Q: The target is DNA topoisomerase (ATP-hydrolyzing), with this sequence: MDEQRFACSGEIAILSDDTVEITELPIRVWTQNYKESVVEAMLEGSEKQKYTIQDYKEYHTDATVRFVIKMTKEKLREAEMEGLHKVFKLQTAINTTSMVLFDAAGCLRK

The starting antibody Fv, numbered sequentially along each chain, is: VH: EVQLVESGGGVVQPGGSLRLSCAASGFNFDVFFMSWIRQAPGKGLEWVSGISSDGSETYYRDSVKGRFTISRDNSRKTLYLQMNSLRAEDTAVYYCARLRSPFSTRLKKYYWGQGTTVTVSS VL: DIVMTQTPLSLPVTPGEPASISCRSNQDLLNSDGYNFLEWYLQKPGQSPRLLIYKASNRDSGVPDRFSGSGAGTDFTLRISRVEAEDVGVYYCMQSLQLPYTFGQGTKVDIK

Folding the sequences together gives this model.
Amino acid sequence: MDEQRFACSGEIAILSDDTVEITELPIRVWTQNYKESVVEAMLEGSEKQKYTIQDYKEYHTDATVRFVIKMTKEKLREAEMEGLHKVFKLQTAINTTSMVLFDAAGCLRK
Amino acid sequence: EVQLVESGGGVVQPGGSLRLSCAASGFNFDVFFMSWIRQAPGKGLEWVSGISSDGSETYYRDSVKGRFTISRDNSRKTLYLQMNSLRAEDTAVYYCARLRSPFSTRLKKYYWGQGTTVTVSS
Amino acid sequence: DIVMTQTPLSLPVTPGEPASISCRSNQDLLNSDGYNFLEWYLQKPGQSPRLLIYKASNRDSGVPDRFSGSGAGTDFTLRISRVEAEDVGVYYCMQSLQLPYTFGQGTKVDIK
């Protein structure tokens, strides 16, 4: 393989059967942009949005990010099976073509 | 595009029954609270009934409780209102709507259908 | 049930001039998260209601900026800064704090 890709991951956890918490966004992902392009898009509920959320709350500080997201139990179960980081767009890739870098920004799982 | 299309209205005698349907498209119907609102001729708007996203919780205005039954079929993206023991005062245009659930704080987009007319007369 | 009272019930207007509609509730509409769950609708003749304002002061998309909502708690106002002919219709406030949701009686806005 002549190209290496590294994943930068945010942090997401299940708080209950209808609630997830996001406490870290990937590198270069800005909080306001993520809110508008990902969280609000999931709230609108268009037919293209497989994982519609019901509500969210924000508890950010100057130094921290925190979203608490409500969704139906069925949708959360399905999202967990597909992969929460994928569903909530909490992975980005860094591509380097001139050097071989070993896991410099984060870990890929699976 | 979001659409809500009501059907099933008509003319019925007092004591009769009708079943209203609302076909939903353009959004993930199965995650939203849904409502029926009515408007008698020349009168104001009146919220009638609501139902949780999975159908497990149902809510009614007192004047229709025990006579009307709200339901939904999420696989068919359809909201229903079964109306029994109809009275003259139930004569109205009935609207299907996606309004805010009392348990959510962030919903910004509300949608209404065009309505279906129910006339209860002898 | 929360009772919503609108004034005036009839509002003749002259195009180009401002107009205001008052909506009062018998209970505080502020929820624990700091939102006032009060909506304003316009129903033009022959049409279904159109949302103008949600959470007391936020314009829905596509609503002209001449419409504004203000107030908190139990007293709310819809203001039209410069009335236009297409603003004719019946305006309703609605509380969405708790079920059953309830509407004001409506304010019929018409050209003098």
């Amino acid at each position: 393989m002549d190209e290496q890709r590294f994943a930068c991951s945010g942090e997401i956890a299940i708080l209950s059967d209808d609630t997830v918490e996001i406490t870290e966004l990937p590198i270069r992902v800005w909080t306001q942009n993520y809110k508008e392009s990902v969280v609000e898009a999931m709230l609108e509920g268009s037919e293209k949005q497989k994982y519609t959320i019901q509500d969210y709350k924000e508890y950010h500080t100057d130094a921290t990010v925190r979203f608490v997201i409500k969704m139906t139990k069925e949708k959360l179960r399905e999202a967990e099976m597909e992969g929460l980081h994928k569903v909530f767009k909490l992975q980005t890739a860094i591509n380097t073509t001139s050097m071989v870098l070993f896991d410099a920004a984060g870990c890929l799982r699976k | 595009e979001v659409q809500l299309v009501e059907s099933g209205g008509g003319v019925v005698q007092p004591g009769g029954s009708l079943r209203l349907s609302c076909a939903a498209s353009g959004f993930n119907f199965d995650v939203f609270f849904m409502s029926w609102i009515r408007q008698a001729p020349g009168k104001g708007l009146e919220w009638v009934s609501g139902i949780s996203s999975d159908g497990s919780e149902t809510y009614y205005r007192d004047s229709v409780k025990g006579r009307f039954t709200i339901s939904r079929d999420n696989s068919r993206k359809t909201l229903y209102l079964q109306m029994n023991s109809l009275r003259a005062e139930d004569t109205a245009v009935y609207y299907c709507a996606r309004l805010r659930s009392p348990f959510s704080t962030r919903l910004k987009k509300y949608y209404w259908g065009q309505g279906t007319t129910v006339t209860v007369s002898s | 049930d929360i009772v919503m009272t609108q004034t005036p019930l009839s509002l003749p207007v002259t195009p180009g001039e401002p107009a205001s509609i008052s909506c009062r509730s018998n209970q505080d509409l502020l929820n624990s998260d700091g939102y006032n769950f009060l909506e304003w609708y316009l129903q033009k003749p022959g049409q279904s209601p159109r949302l103008l304002i949600y959470k007391a002061s936020n314009r829905d998309s596509g609503v002209p900026d001449r419409f504004s909502g203000s107030g908190a708690g139990t007293d709310f106002t819809l203001r039209i800064s410069r009335v236009e002919a297409e603003d004719v219709g019946v305006y309703y406030c609605m509380q969405s704090l708790q079920l059953p949701y309830t509407f004001g009686q409506g304010t019929k806005v018409d050209i003098k």

A: All structures here are modelled, so every effect on binding is a prediction rather than a measurement.

Q: How do heavy Gly26 to Arg, Asp30 to Phe and Val31 to Leu affect binding?

A: Predicted binding suffers greatly, so the starting design remains the baseline. In it, these CDR-H1 positions supply a backbone hydrogen bond to target Glu47, a salt bridge to Lys75, and contact with Thr52, Thr72 and Lys75, respectively. The variant cannot be placed reliably; its bulkier side chains may not fit.

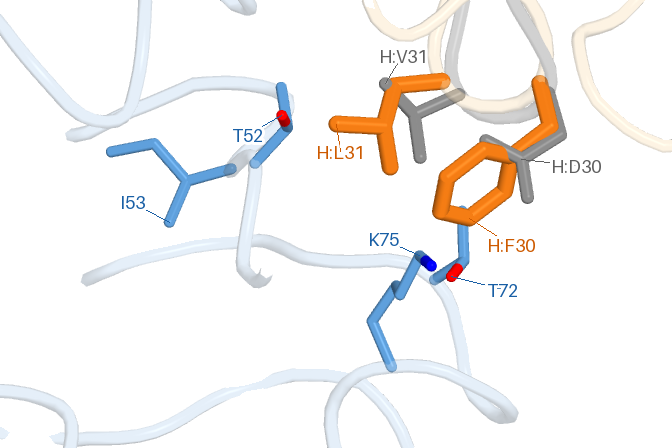
Heavy Val31 to Leu and Asp30 to Phe, overlaid on the baseline pose near target Thr52 and Lys75, with old side chains gray, new ones orange and target residues blue. These views use one predicted model apiece and draw its polar contacts as dashes; only those that persist from model to model count as bonds in the text.

Q: Are heavy Asn28 to Asp, Phe103 to Trp and Arg106 to His an upgrade?

A: Yes, a large predicted upgrade, and the new baseline. Asp28 keeps its hydrogen bond to target Thr52 and gains a salt bridge to Lys75. In CDR-H3, His106 still rests against target Leu43 and Tyr56, giving up arginine's salt bridge to Glu58 but escaping its repulsion with Lys35. Position 103 only grazes target Asp55 either way. Better charge matching is a plausible explanation, though no substitution is isolated.

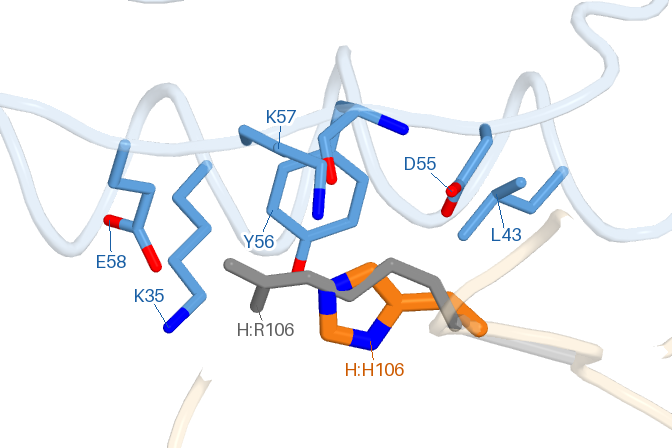
Heavy Arg106 to His near target Lys35, Leu43, Tyr56 and Glu58.

Q: Do heavy Asp30 to Asn, Phe32 to Tyr and Arg98 to His leave binding intact?

A: No, they severely impair predicted binding and are dropped. Tyr32 hydrogen-bonds to the target's Leu43 backbone, replacing phenylalanine's contact with Gly45 and Thr52. Asn30 removes a repulsion with target Glu74, and His98 loses a faint contact with Glu44. The lost aromatic packing may outweigh the gains.

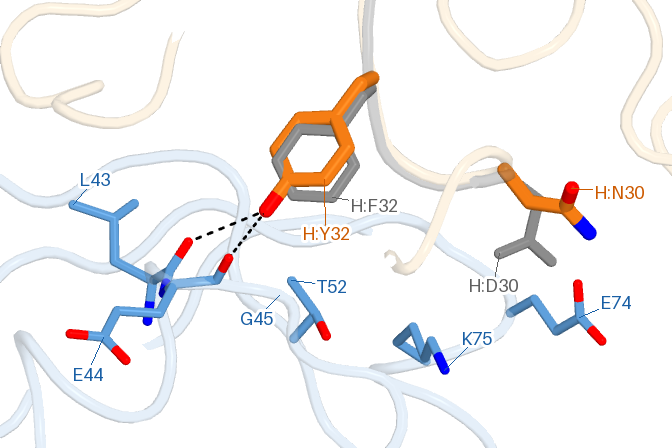
Heavy Phe32 to Tyr and Asp30 to Asn near target Leu43, Thr52 and Glu74.

Q: What is the impact of heavy Gly26 to Leu, Phe27 to Met and Asp30 to Pro?

A: Predicted binding strength increases, and this becomes the baseline. Positions 26 and 27 lose their faint contacts with target Gly45 through Glu47. Pro30 skims target Thr72, removes the repulsion with Glu74 and might stiffen the loop. The contacts alone explain little of the gain.

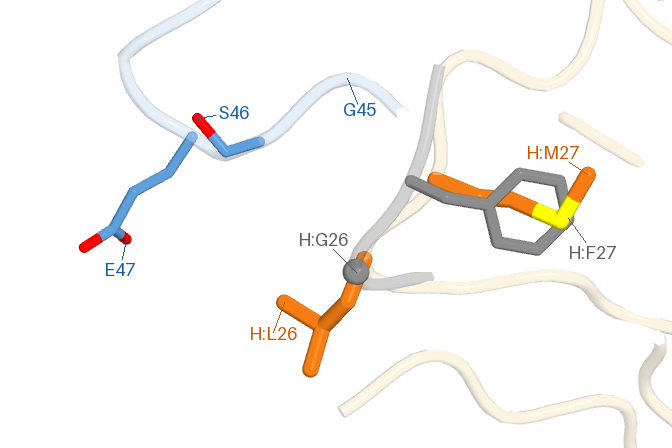
Heavy Gly26 to Leu and Phe27 to Met near target Gly45, Ser46 and Glu47.

Q: Heavy Ser104 to Asn and Tyr110 to His, with light Asn31 to Asp: keep or toss?

A: Toss; modelled binding worsens. Position 104 trades contact with target Asp55 for a hydrogen bond to the Gln54 backbone. The other two positions make no lasting contact before or after. Heavy Thr105 and His106 gain hydrogen bonds to target Asp55, but heavy Tyr111 loses its bond to Glu44, which may matter more.

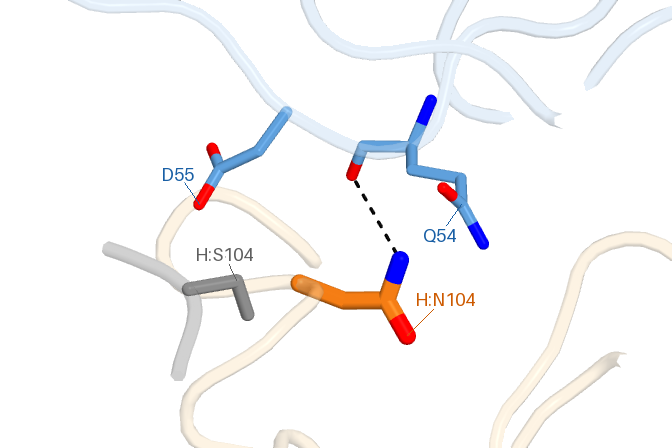
Heavy Ser104 to Asn beside target Gln54 and Asp55.

Q: How would you characterise heavy Ser104 to Gln, His106 to Glu and Lys108 to Asn?

A: Very unfavourable for predicted binding, so the baseline stands. No dependable pose emerges. The original residues lie against target Asp55, Tyr56 and Glu44, respectively, so adding a negative charge while removing a positive one probably suits this acidic surface poorly.

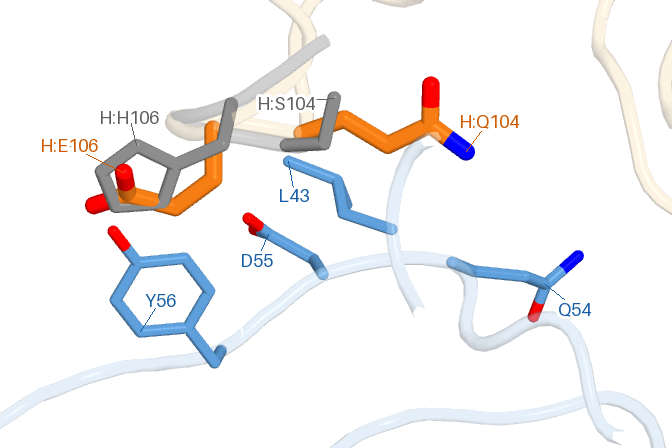
Heavy His106 to Glu and Ser104 to Gln, overlaid on the baseline pose near target Asp55 and Tyr56.

Q: Do heavy Asp28 to Asn, Pro30 to Asp and His106 to Arg improve on the baseline?

A: No, they are a large predicted downgrade. These restored starting residues recover salt bridges to target Lys75 (from position 30) and Glu58, but also the repulsions with Glu74 and Lys35. Asp28's salt bridge goes, and heavy Arg98 and Tyr111 release target Glu44. Heavy Trp103 is still present, so it seems insufficient to sustain the earlier gain.

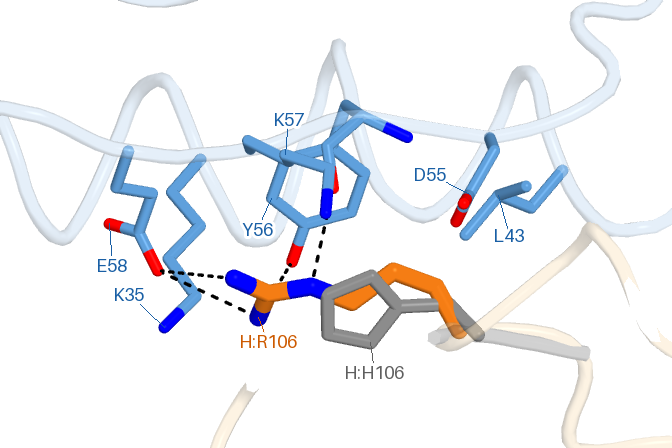
Heavy His106 to Arg near target Lys35, Tyr56 and Glu58.

Q: Is binding preserved with heavy Phe32 to Met, Arg98 to Ser and Thr105 to Asp?

A: No, predicted binding falls sharply, the pose is uncertain, and the baseline stays. Phe32 only brushes the target in the baseline, but Arg98 forms a salt bridge with target Glu44 that serine cannot. Thr105 bonds through its backbone to target Asp55, where another acid would probably be repelled.

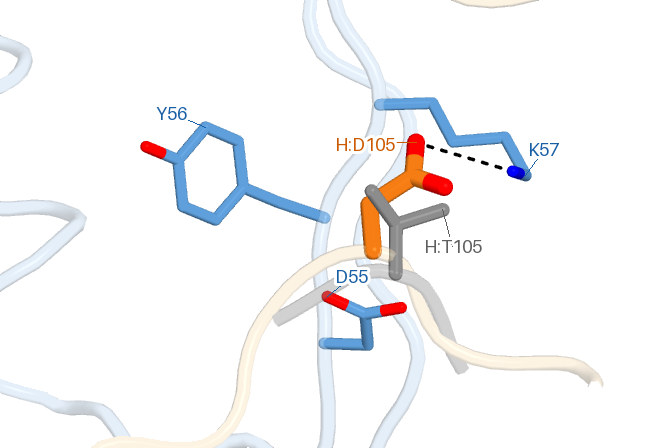
Heavy Thr105 to Asp near target Asp55, Tyr56 and Lys57.

Q: What do heavy Asp28 to Asn, Ser104 to Arg and His106 to Asn do to binding strength?

A: It is predicted to decrease greatly, so they are dropped. Asn28 touches target Gly45 instead of Thr52 and Lys75, while Asn106 loses Leu43, which Arg104 now reaches. The antibody shifts, and heavy Val31 loses its hold on target Thr52, Gln54 and Lys75. Arginine's new contacts apparently cannot compensate.

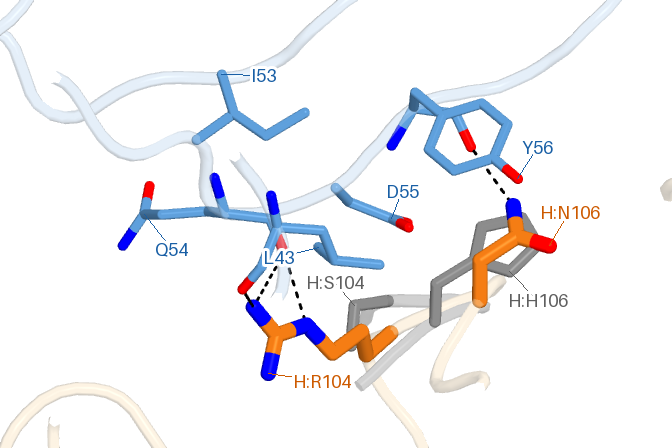
Heavy His106 to Asn and Ser104 to Arg near target Leu43, Gln54 and Tyr56.

Q: Keep or toss heavy Asp28 to His, Ser104 to Tyr and Lys108 to Phe?

A: Toss; computed binding is far worse, without a trustworthy pose. The substitutions remove the charges facing target Lys75 and Glu44 and put a large ring where serine meets Asp55. Lost attraction and crowding could both contribute.

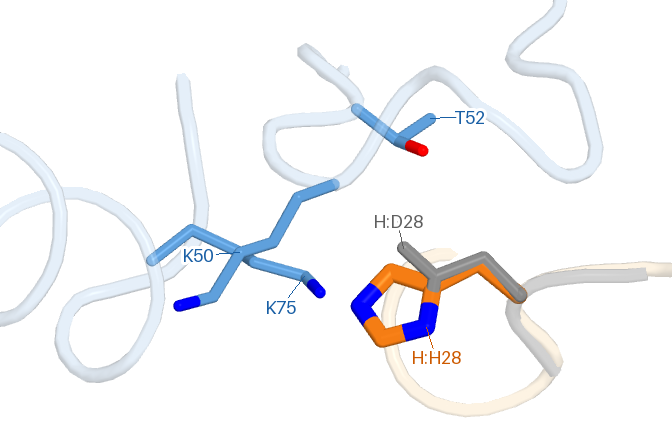
Heavy Asp28 to His, overlaid on the baseline pose near target Thr52 and Lys75.

Q: What is the effect of heavy Asp28 to Glu and Leu107 to Phe, with light Asp33 to Glu?

A: Predicted binding suffers badly, and the baseline holds. Both lengthened acids keep their salt bridges, to target Lys75 and Lys57 respectively, and position 107 still just grazes Leu43. However, Glu28 loses the hydrogen bond to target Thr52, heavy Val31 leaves Lys75, and heavy Tyr111 releases Glu44. Side-chain length may matter as well as charge.

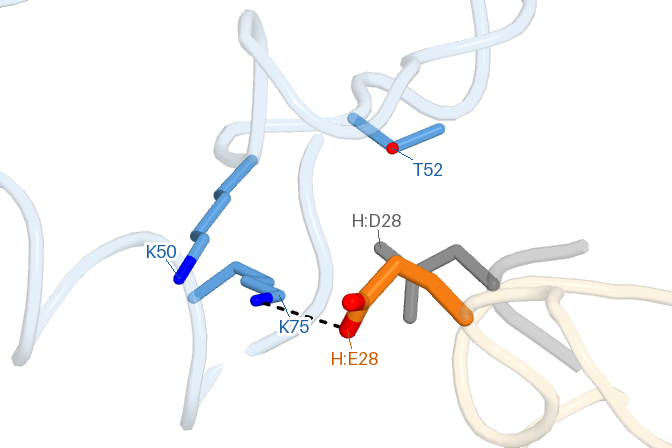
Heavy Asp28 to Glu near target Thr52 and Lys75.

Q: Are heavy Asp28 to Thr, Pro30 to Ile and Thr105 to Glu a step up?

A: No, a large predicted step down, with no credible placement, so the baseline stays. Threonine cannot form the salt bridge to target Lys75, isoleucine removes proline's constraint near Thr72, and glutamate probably sets like charges together at Asp55.

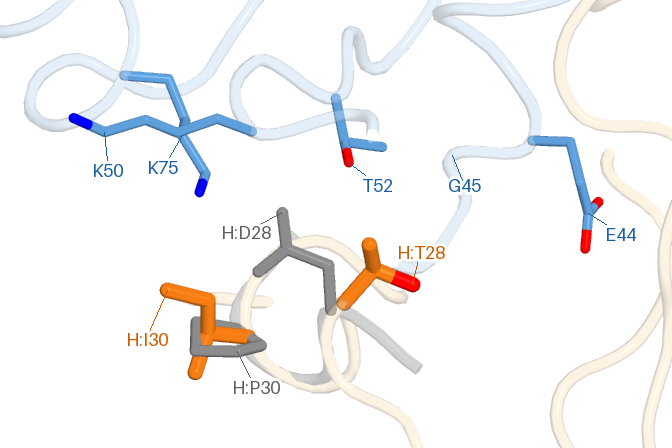
Heavy Asp28 to Thr and Pro30 to Ile, overlaid on the baseline pose near target Thr52 and Lys75.

Q: Does binding stay intact with heavy Phe32 to Arg and Thr105 to Ile, plus light Asp33 to Tyr?

A: No, modelled binding is badly impaired, and these are dropped. The pose is unresolved, but tyrosine necessarily forfeits the CDR-L1 salt bridge to target Lys57. A charge near target Leu43 and a greasier residue beside Asp55 may also fit poorly.

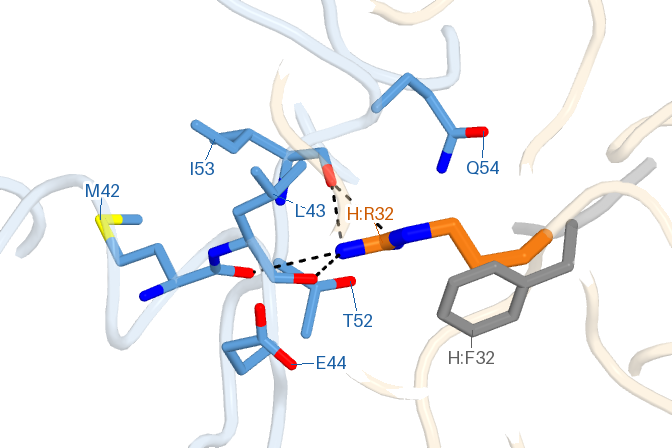
Heavy Phe32 to Arg near target Leu43, Glu44 and Thr52.

Q: How does binding strength respond to heavy Asp28 to Pro, Ser104 to Leu and Leu107 to Phe?

A: It drops steeply in the prediction, leaving the baseline unchanged and the pose in doubt. Proline cannot reproduce aspartate's bonds to target Thr52 and Lys75, and leucine may crowd Asp55. Position 107 had only marginal contact with target Leu43, so its role is unclear.

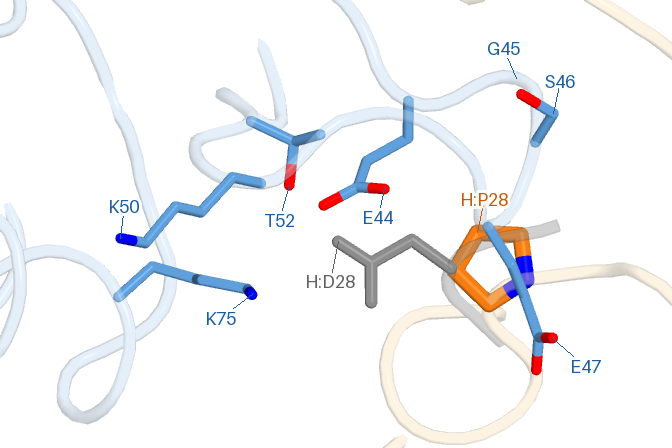
Heavy Asp28 to Pro near target Gly45, Thr52 and Lys75.

Q: Heavy Arg98 to Thr and Tyr111 to Thr, with light Asp33 to Pro: keep or toss?

A: Toss; predicted binding worsens greatly, with no reliable pose. Short threonines probably cannot reach target Glu44 as arginine and tyrosine do, and proline removes the charge paired with Lys57.

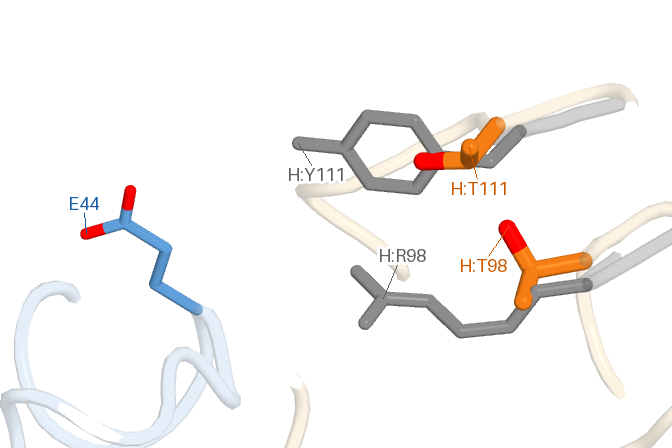
Heavy Arg98 to Thr and Tyr111 to Thr beside target Glu44.

Q: Which design is best overall?

A: The round four baseline, with heavy Leu26, Met27, Asp28, Pro30, Trp103 and His106. It has a confidently modelled interface and is predicted to bind far better than the start: VH: EVQLVESGGGVVQPGGSLRLSCAASLMDFPVFFMSWIRQAPGKGLEWVSGISSDGSETYYRDSVKGRFTISRDNSRKTLYLQMNSLRAEDTAVYYCARLRSPWSTHLKKYYWGQGTTVTVSS VL: DIVMTQTPLSLPVTPGEPASISCRSNQDLLNSDGYNFLEWYLQKPGQSPRLLIYKASNRDSGVPDRFSGSGAGTDFTLRISRVEAEDVGVYYCMQSLQLPYTFGQGTKVDIK

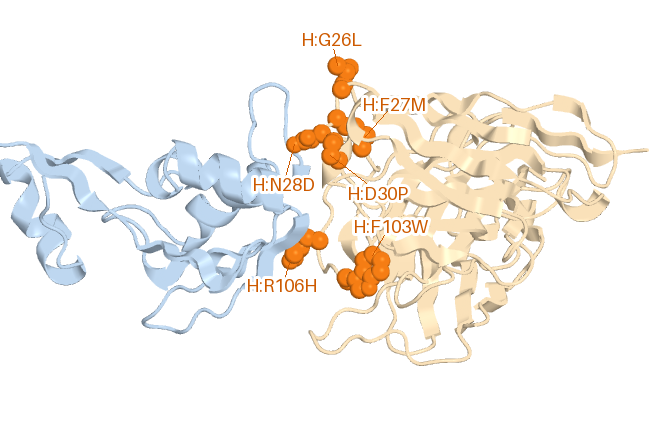
The final complex, with the target pale blue, the binder pale orange and side chains differing from the start as orange spheres.

Q: What does this target want from a binder?

A: The predictions favor a short acid at heavy 28 for target Thr52 and Lys75, with compact heavy Val31 against Thr52, Gln54 and Lys75, and heavy Ser53 bonding to Gln54. Along the target's Asp55 and Tyr56 strand, they favor small, uncharged heavy Ser104 and Thr105, followed by His106 reaching Leu43. Target Glu44 suits the bases and hydrogen-bond donors of heavy Arg98, Lys108, Lys109 and Tyr111, while target Lys57 pairs with light Asp33.

They discourage acids at heavy 30, 105 and 106, bulk at heavy 104, replacing heavy Phe32, and losing the salt bridges. Because substitutions always come in groups, each single-position preference remains an inference.